Side-chain replacements in a minibinder against an Omp19 domain protein

The target was the alkaline proteinase inhibitor/outer membrane lipoprotein Omp19 domain-containing protein, possibly a single domain of it.

Target sequence: MIHNGCTYRTIAWLLVTFMMFFGDLAMASSLKLADPSQLAGKWQATLIANGGSPESQASTVCTLVLHANQTLGEGAECLSAWLGEQTTGWFTEPDGLAITGPEGSKVLFFSQHRDGFYQSTLKSGLIITLQR

Starting minibinder sequence: SNMSPEDEEEIAYLVEEIERRVRELPLSQEAKEDIAELLYYVKFAGYSAERYFRIISMIFAFIAANA

The predicted pose of the binder on its target:
């Protein structure tokens, strides 16, 4: 018989123990959500092949501009072409940043891997990176 | 989605347990508020299980560095 209270407490303690033991120490410095002004500016967006059956080009590079008012500037059309969807805006999330379309819904999510480096792996296996 | 309704319930209970435990930790008030804000965001965001665990790992690493 499974007891919700006992199972819940056991799972919570095990997760705390494992996460502290196996946690990524590089991510210990701050939990504050990045303000858009901190990420605004020019980024190098790179579309690269992931192992498998990628497109014919190994990598393609565009300059992508993130404006502080959460709109995309230069490079938005380039990113749209890679995705096959319109991209017009962006916003920050605790673990990365999201690209939005004209209606405001998320089109793409980039995980933060380190300061100044974001990555998204598409369902096709292609990878897009943002670096500065 | 990788998340079943049962997984969502377990994550909700985990988030609530972390909220309770954080109040008792030897952390600054600012650190406690930062954790609480992030837990609030996670609670309502509806992310995949993978992203939930990544964010929870960030919180635990922060606690380990600041406790």
């Amino acid at each position: 018989m499974i007891h919700n209270g006992c199972t819940y407490r056991t799972i919570a303690w095990l997760l705390v123990t494992f996460m502290m033991f196996f946690g990524d120490l590089a991510m210990a410095s701050s939990l504050k959500l990045a303000d858009p002004s901190q990420l605004a500016g020019k980024w190098q967006a790179t579309l690269i092949a992931n192992g498998g059956s990628p497109e014919s080009q190994a990598s393609t590079v565009c300059t992508l501009v993130l404006h502080a008012n959460q709109t995309l500037g230069e490079g938005a059309e380039c990113l749209s072409a890679w995705l096959g969807e319109q991209t017009t805006g962006w916003f920050t999330e605790p673990d990365g940043l999201a690209i939005t379309g004209p209606e405001g819904s998320k089109v793409l999510f980039f995980s933060q891997h380190r300061d100044g480096f974001y990555q998204s792996t598409l369902k096709s296996g292609l990878i897009i990176t943002l670096q500065r | 989605s990788n998340m079943s309704p049962e997984d969502e319930e377990e994550i909700a209970y985990l988030v609530e347990e972390i909220e309770r435990r954080v109040r008792e930790l030897p952390l600054s008030q600012e650190a406690k508020e930062d954790i609480a804000e992030l837990l609030y965001y996670v609670k309502f965001a509806g992310y995949s299980a993978e992203r939930y665990f990544r964010i929870i790992s960030m919180i635990f690493a922060f606690i380990a560095a600041n406790a």

All structures and binding effects described here were inferred by computation, not observed.

The first trial changed the binder's D to R at position 34, S to A at 57 and M to Y at 58. D34 had formed a salt bridge with target K32, S57 had no stable contact, and M58 grazed target L31, P94 and D95. Under these replacements, predicted affinity fell below that of the parent, the best design so far. No reliable pose emerged. Arginine facing lysine may have turned attraction into repulsion.

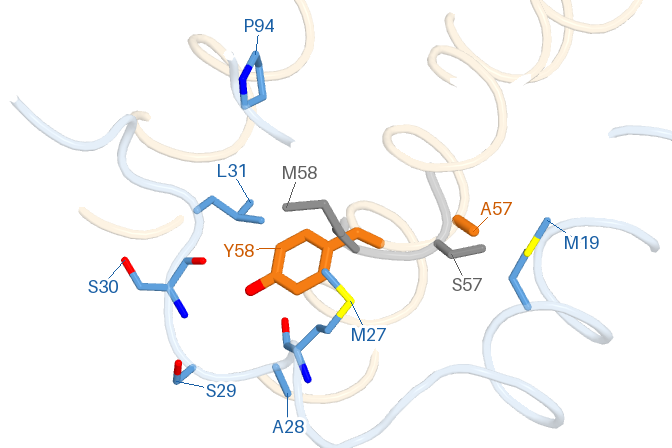
Binder replacements M to Y at 58 and S to A at 57, overlaid on the parent's pose near target L31 and P94, with old side chains gray, new ones orange and target residues blue. Here and below, any dashes link polar atoms that lie close in one sampled model; some don't hold up in repeat predictions, and the text doesn't count them.

The second trial changed E to R at position 10, Y to W at 47 and R to I at 51. E10 had no lasting partner, Y47 hydrogen-bonded to target E93, and R51 paired with target E93 and D95. With these replacements, the modelled complex seemed more loosely bound. Its pose was uncertain, plausibly because the acidic patch had lost both a hydroxyl and a positive charge.

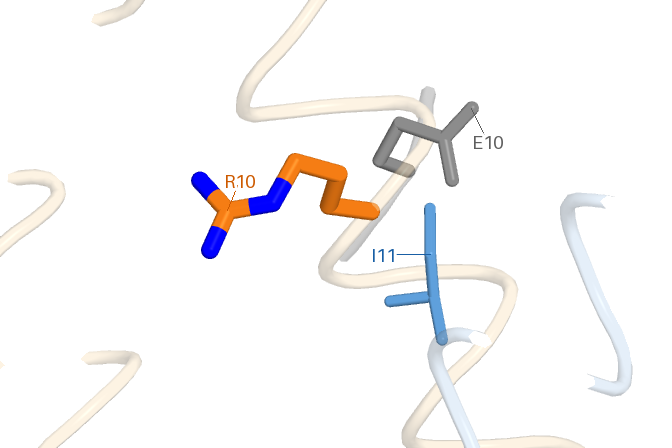
E to R at binder position 10, overlaid on the parent's pose near target I11.

The third trial changed E to D at position 10, R to M at 21 and E to H at 30. Only E30 had a steady partner, forming a salt bridge with target K32. The variant was predicted to bind more weakly than the parent and could not be placed reliably. Mostly neutral histidine was probably a poor substitute for a carboxylate beside lysine.

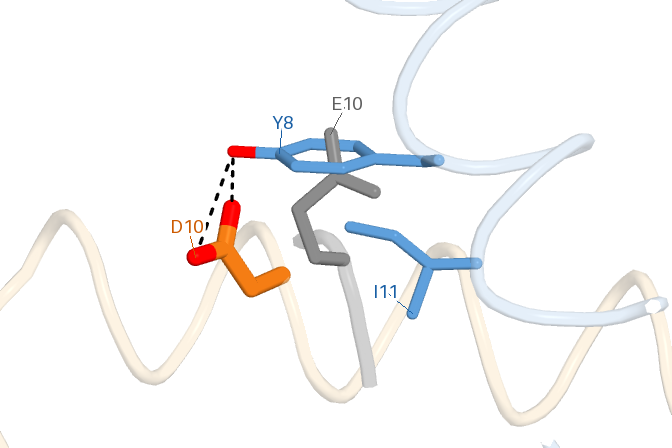
E to D at binder position 10, with target Y8 and I11.

The fourth trial changed Y to I at position 47 and F to G at 60. Y47 had hydrogen-bonded to target E93, and F60 lay against target L15, V16 and M19. When both were introduced, predicted binding improved greatly, and this variant became the parent. I47 had no stable partner, G60 skimmed target M19 and G23, and the binder shifted, bringing its A61 against target D24. Removing the ring may have allowed a better fit, although neither replacement was tested alone.

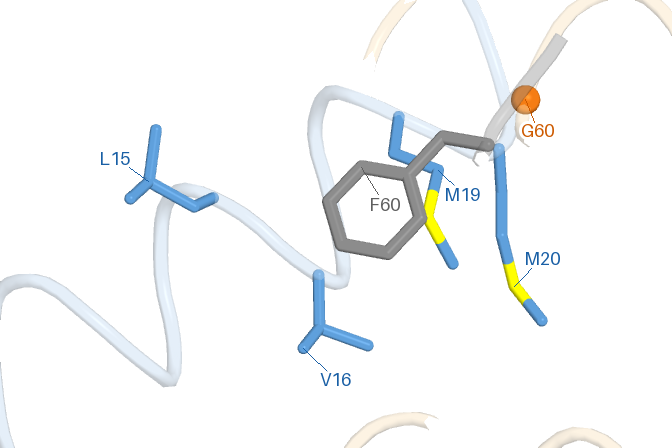
F to G at binder position 60, with target L15, V16 and M19.

The fifth trial changed Y to F at position 13, L to R at 14 and I to Q at 35. The old residues had rested on target R9, A12 and L31, respectively. Carrying these replacements, the binder was expected to lose much of its affinity. No dependable pose was found, perhaps because polar groups now occupied nonpolar contact sites.

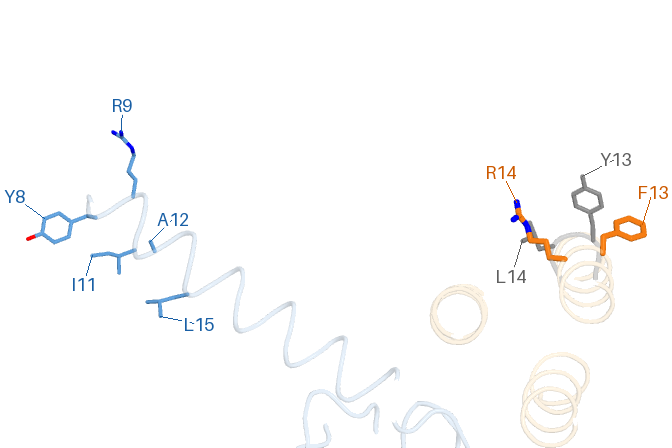
L to R at binder position 14 and Y to F at 13, with target R9 and A12.

The sixth trial changed R to M at position 21 and Y to K at 41. R21 had brushed target W13, while Y41 hydrogen-bonded to target E93 and lay against P94. Under these replacements, computed affinity dropped sharply. The pose was unresolved. Lysine might pair with glutamate, but probably could not reproduce the fit of a ring against proline.

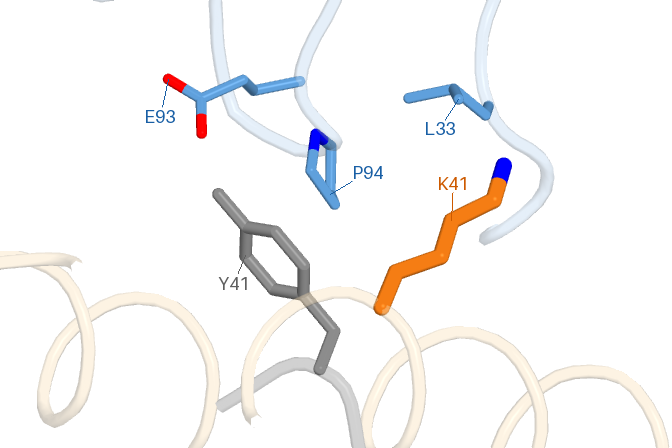
Y to K at binder position 41, overlaid on the parent's pose near target E93 and P94.

The seventh trial changed Y to W at position 41 and R to V at 51. Both old residues had engaged target E93, and R51 also reached target D95 and F109. With this pair, the modelled complex seemed far more loosely bound and lacked a credible pose. As in the second trial, a branched hydrocarbon at 51 presumably left the target's acids without their counter-charge.

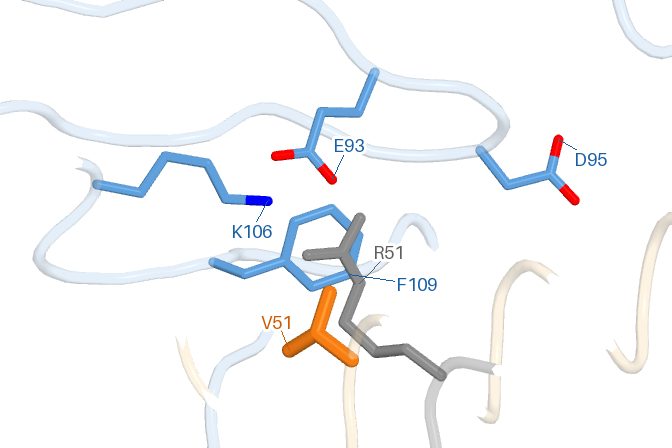
R to V at binder position 51, with target E93, D95, K106 and F109.

The eighth trial changed F to R at position 53 and I to Q at 55. F53 had touched target L15, and I55 target D95. The variant was predicted to bind much more weakly than the parent, with no settled pose. Losing hydrophobic side chains may have disturbed the interface, the binder's own helical packing, or both.

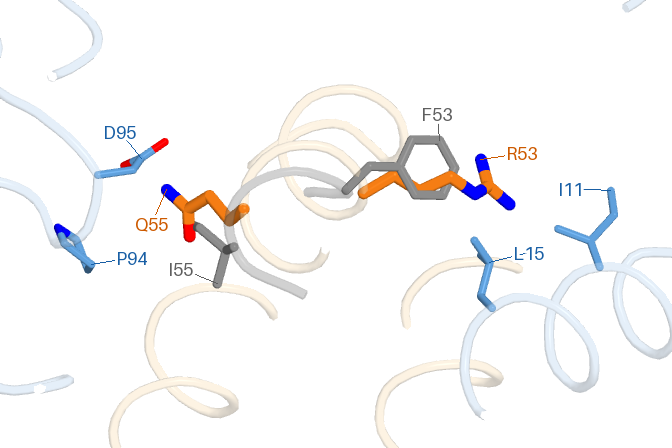
F to R at binder position 53 and I to Q at 55, overlaid on the parent's pose near target L15 and D95.

The ninth trial changed E to M at position 10, I to V at 18 and I to L at 56. E10 had leaned on target Y8, I18 grazed target V16, and I56 met target M19. When these were introduced, predicted binding weakened. M10 still touched Y8, but V18 and L56 had no steady partners, suggesting that even conservative changes in shape could undo packing.

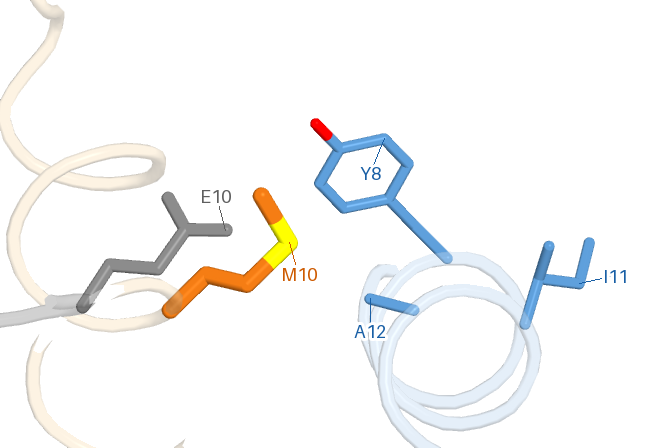
E to M at binder position 10, with target Y8, I11 and A12.

The tenth trial changed Y to E at position 13, L to F at 14 and F to Y at 53. The old residues had contacted target R9, A12 and L15, respectively. With these in place, affinity was expected to hold steady, and the parent was retained. In a shifted pose, F14 met target R9, A12 and W13, and Y53 met target Y8, I11 and L15. Detachment at binder positions 13 and 61 may have offset these gains.

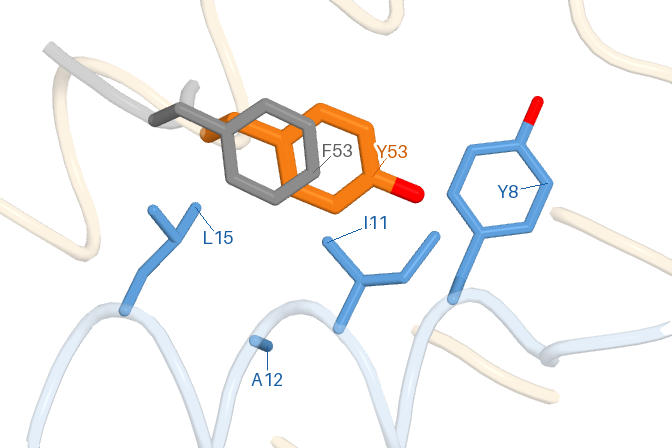
F to Y at binder position 53, with target Y8, I11 and L15.

The eleventh trial changed Y to E at position 13, I to W at 35 and F to Y at 53. Their target partners had been R9, L31 and L15, respectively. Under this combination, predicted affinity fell steeply, and no trustworthy pose remained. Since the other replacements had been tolerated alongside F14, suspicion fell on tryptophan, probably too bulky for the space beside target L31.

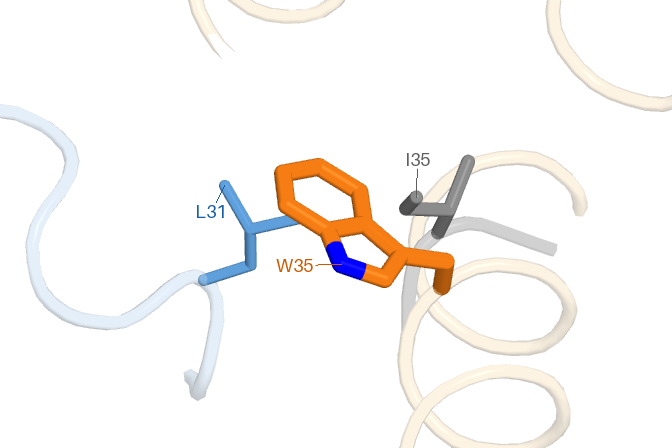
I to W at binder position 35, overlaid on the parent's pose near target L31.

The twelfth trial changed L to M at position 38, F to M at 53 and F to L at 62. L38 had touched target L31 and P94, F53 target L15, and F62 target L31. With these replacements, the modelled complex seemed much looser and had no reliable pose. All remained hydrophobic, so side-chain shape, including the lost rings, probably mattered.

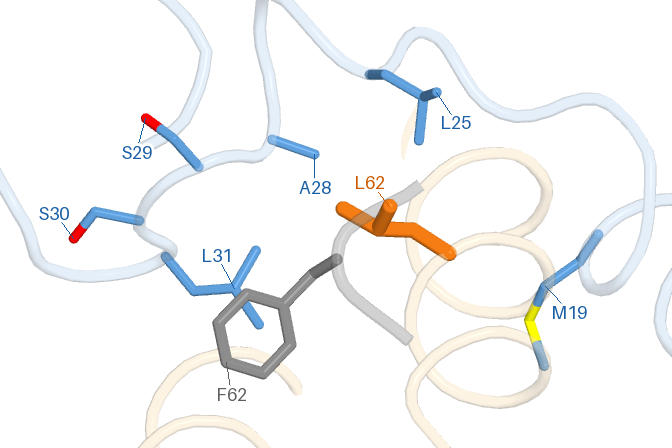
F to L at binder position 62, overlaid on the parent's pose near target S29, S30 and L31.

The thirteenth trial changed G to W at position 60 and A to L at 64. G60 had lightly touched target M19 and G23, and A64 target L25. The variant was predicted to bind more weakly than the parent. The pose moved and neither larger side chain found a lasting partner, suggesting that this face had little use for bulk.

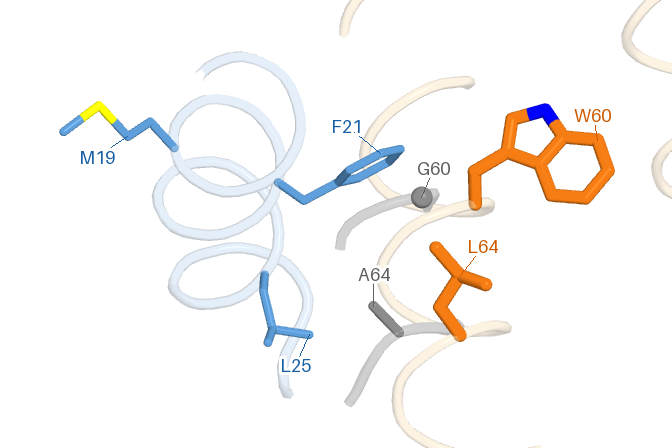
G to W at binder position 60 and A to L at 64, with target M19, F21 and L25.

The fourteenth trial changed V to A at position 22, L to F at 38 and A to E at 65. V22 had no stable contact, L38 sat against target L31 and P94, and A65 grazed target L25. When these were introduced, predicted binding improved, making this the parent. F38 added target K32 and L33 to its partners, E65 skimmed target A28 and S29, and A22 stayed unengaged. The broader ring may have helped, as may a shift that brought binder E10 and Y13 against target W13.

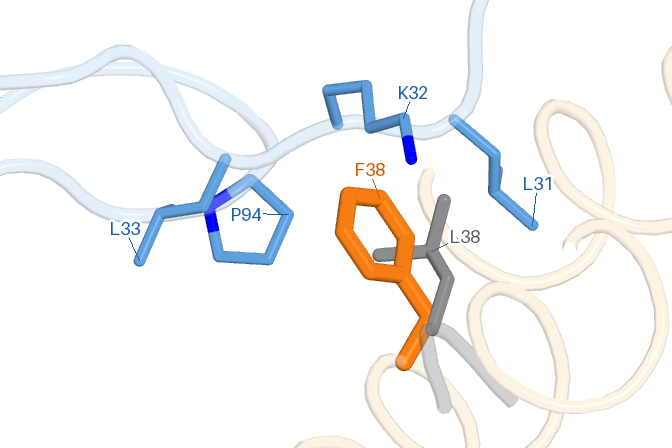
L to F at binder position 38, with target L31, K32, L33 and P94.

The fifteenth trial changed A to K at position 45, I to Y at 47 and F to Y at 62. A45 had no steady partner, I47 brushed target K106, and F62 lay on target S30 and L31. Carrying these, the binder was expected to lose considerable affinity. Y47 regained its hydrogen bond to target E93, Y62 kept the old contacts, and K45 found none. Binder E30 lost its salt bridge to target K32, which the local contacts did not explain.

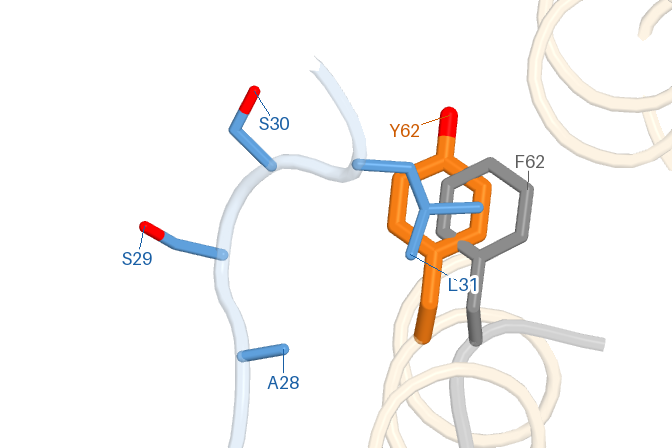
F to Y at binder position 62, with target A28, S29, S30 and L31.

The sixteenth trial changed R to L at position 21, A to K at 45 and F to Y at 62. R21 had hydrogen-bonded to the target backbone at V16 and T17, A45 was unengaged, and F62 touched target S30 and L31. Under these replacements, computed affinity declined. L21 only grazed target T10, Y62 added target S29, and K45 again found no partner. The shifted pose separated binder E10 from target R9 and W13, possibly contributing.

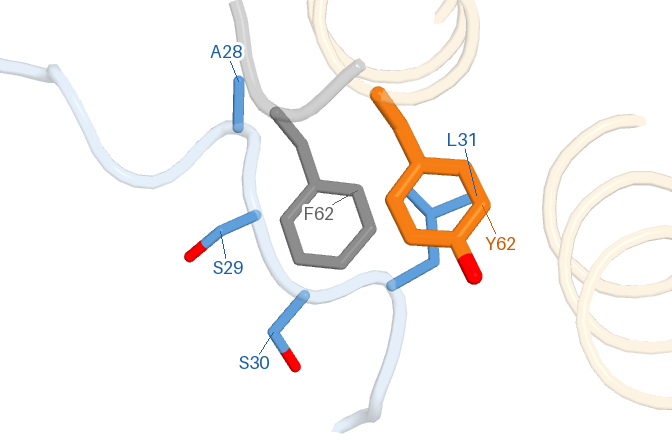
F to Y at binder position 62, beside target S29, S30 and L31.

The seventeenth trial changed R to L at position 21, I to Y at 47 and F to Y at 62. R21 had bonded to the target backbone, I47 brushed target K106, and F62 met target S30 and L31. With these replacements, the modelled complex seemed more tightly bound, and they were kept. In a shifted pose, L21 rested on target T7, Y47 hydrogen-bonded to target E93, and Y62 spanned target S29 to L31. Each had appeared in a weaker variant containing K45, which implicated that lysine without isolating it.

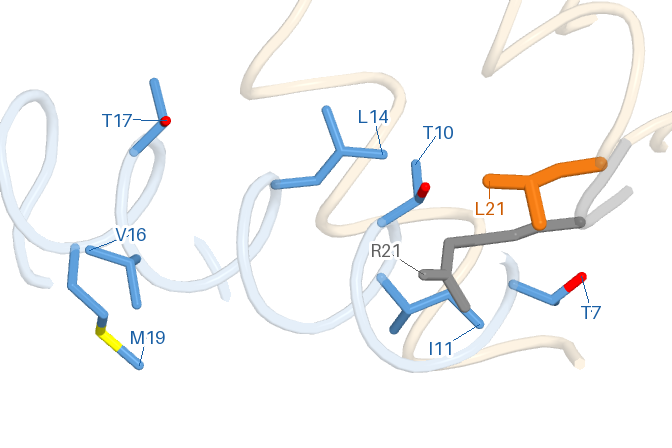
R to L at binder position 21, with target T7, T10, V16 and T17.

This design was the best overall, with a confidently modelled interface and far stronger predicted binding than the start. It differed by L21, A22, F38, G60, Y62 and E65, while position 47 had returned to tyrosine.

Final sequence: SNMSPEDEEEIAYLVEEIERLARELPLSQEAKEDIAEFLYYVKFAGYSAERYFRIISMIGAYIAENA

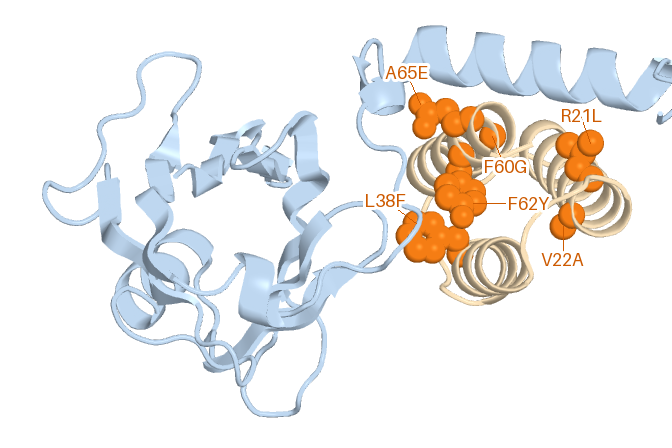
The final complex, with the target pale blue, the binder pale orange and side chains differing from the start as orange spheres.

The predictions favored a hydrophobic cluster around target L31 and P94, supplied by binder I35, F38, Y41, I55, M58, I59 and Y62, with rings at 38, 41 and 62. Complementary polar groups flanked it: acidic binder E30 and D34 faced target K32, binder R51 paired with target E93 and D95, and binder Y47 offered E93 a hydroxyl, helpful perhaps but dispensable. Against the target's helical stretch, they favored nonpolar binder residues at 14 and 21 and small ones at 57, 61 and 64, along with glycine at 60 and an aromatic at 53. They disfavored combinations that removed the charge pairs, put polar or oversized residues at 35, added bulk at 60 and 64, or placed lysine at 45. Because replacements always came in groups, each preference remained an inference.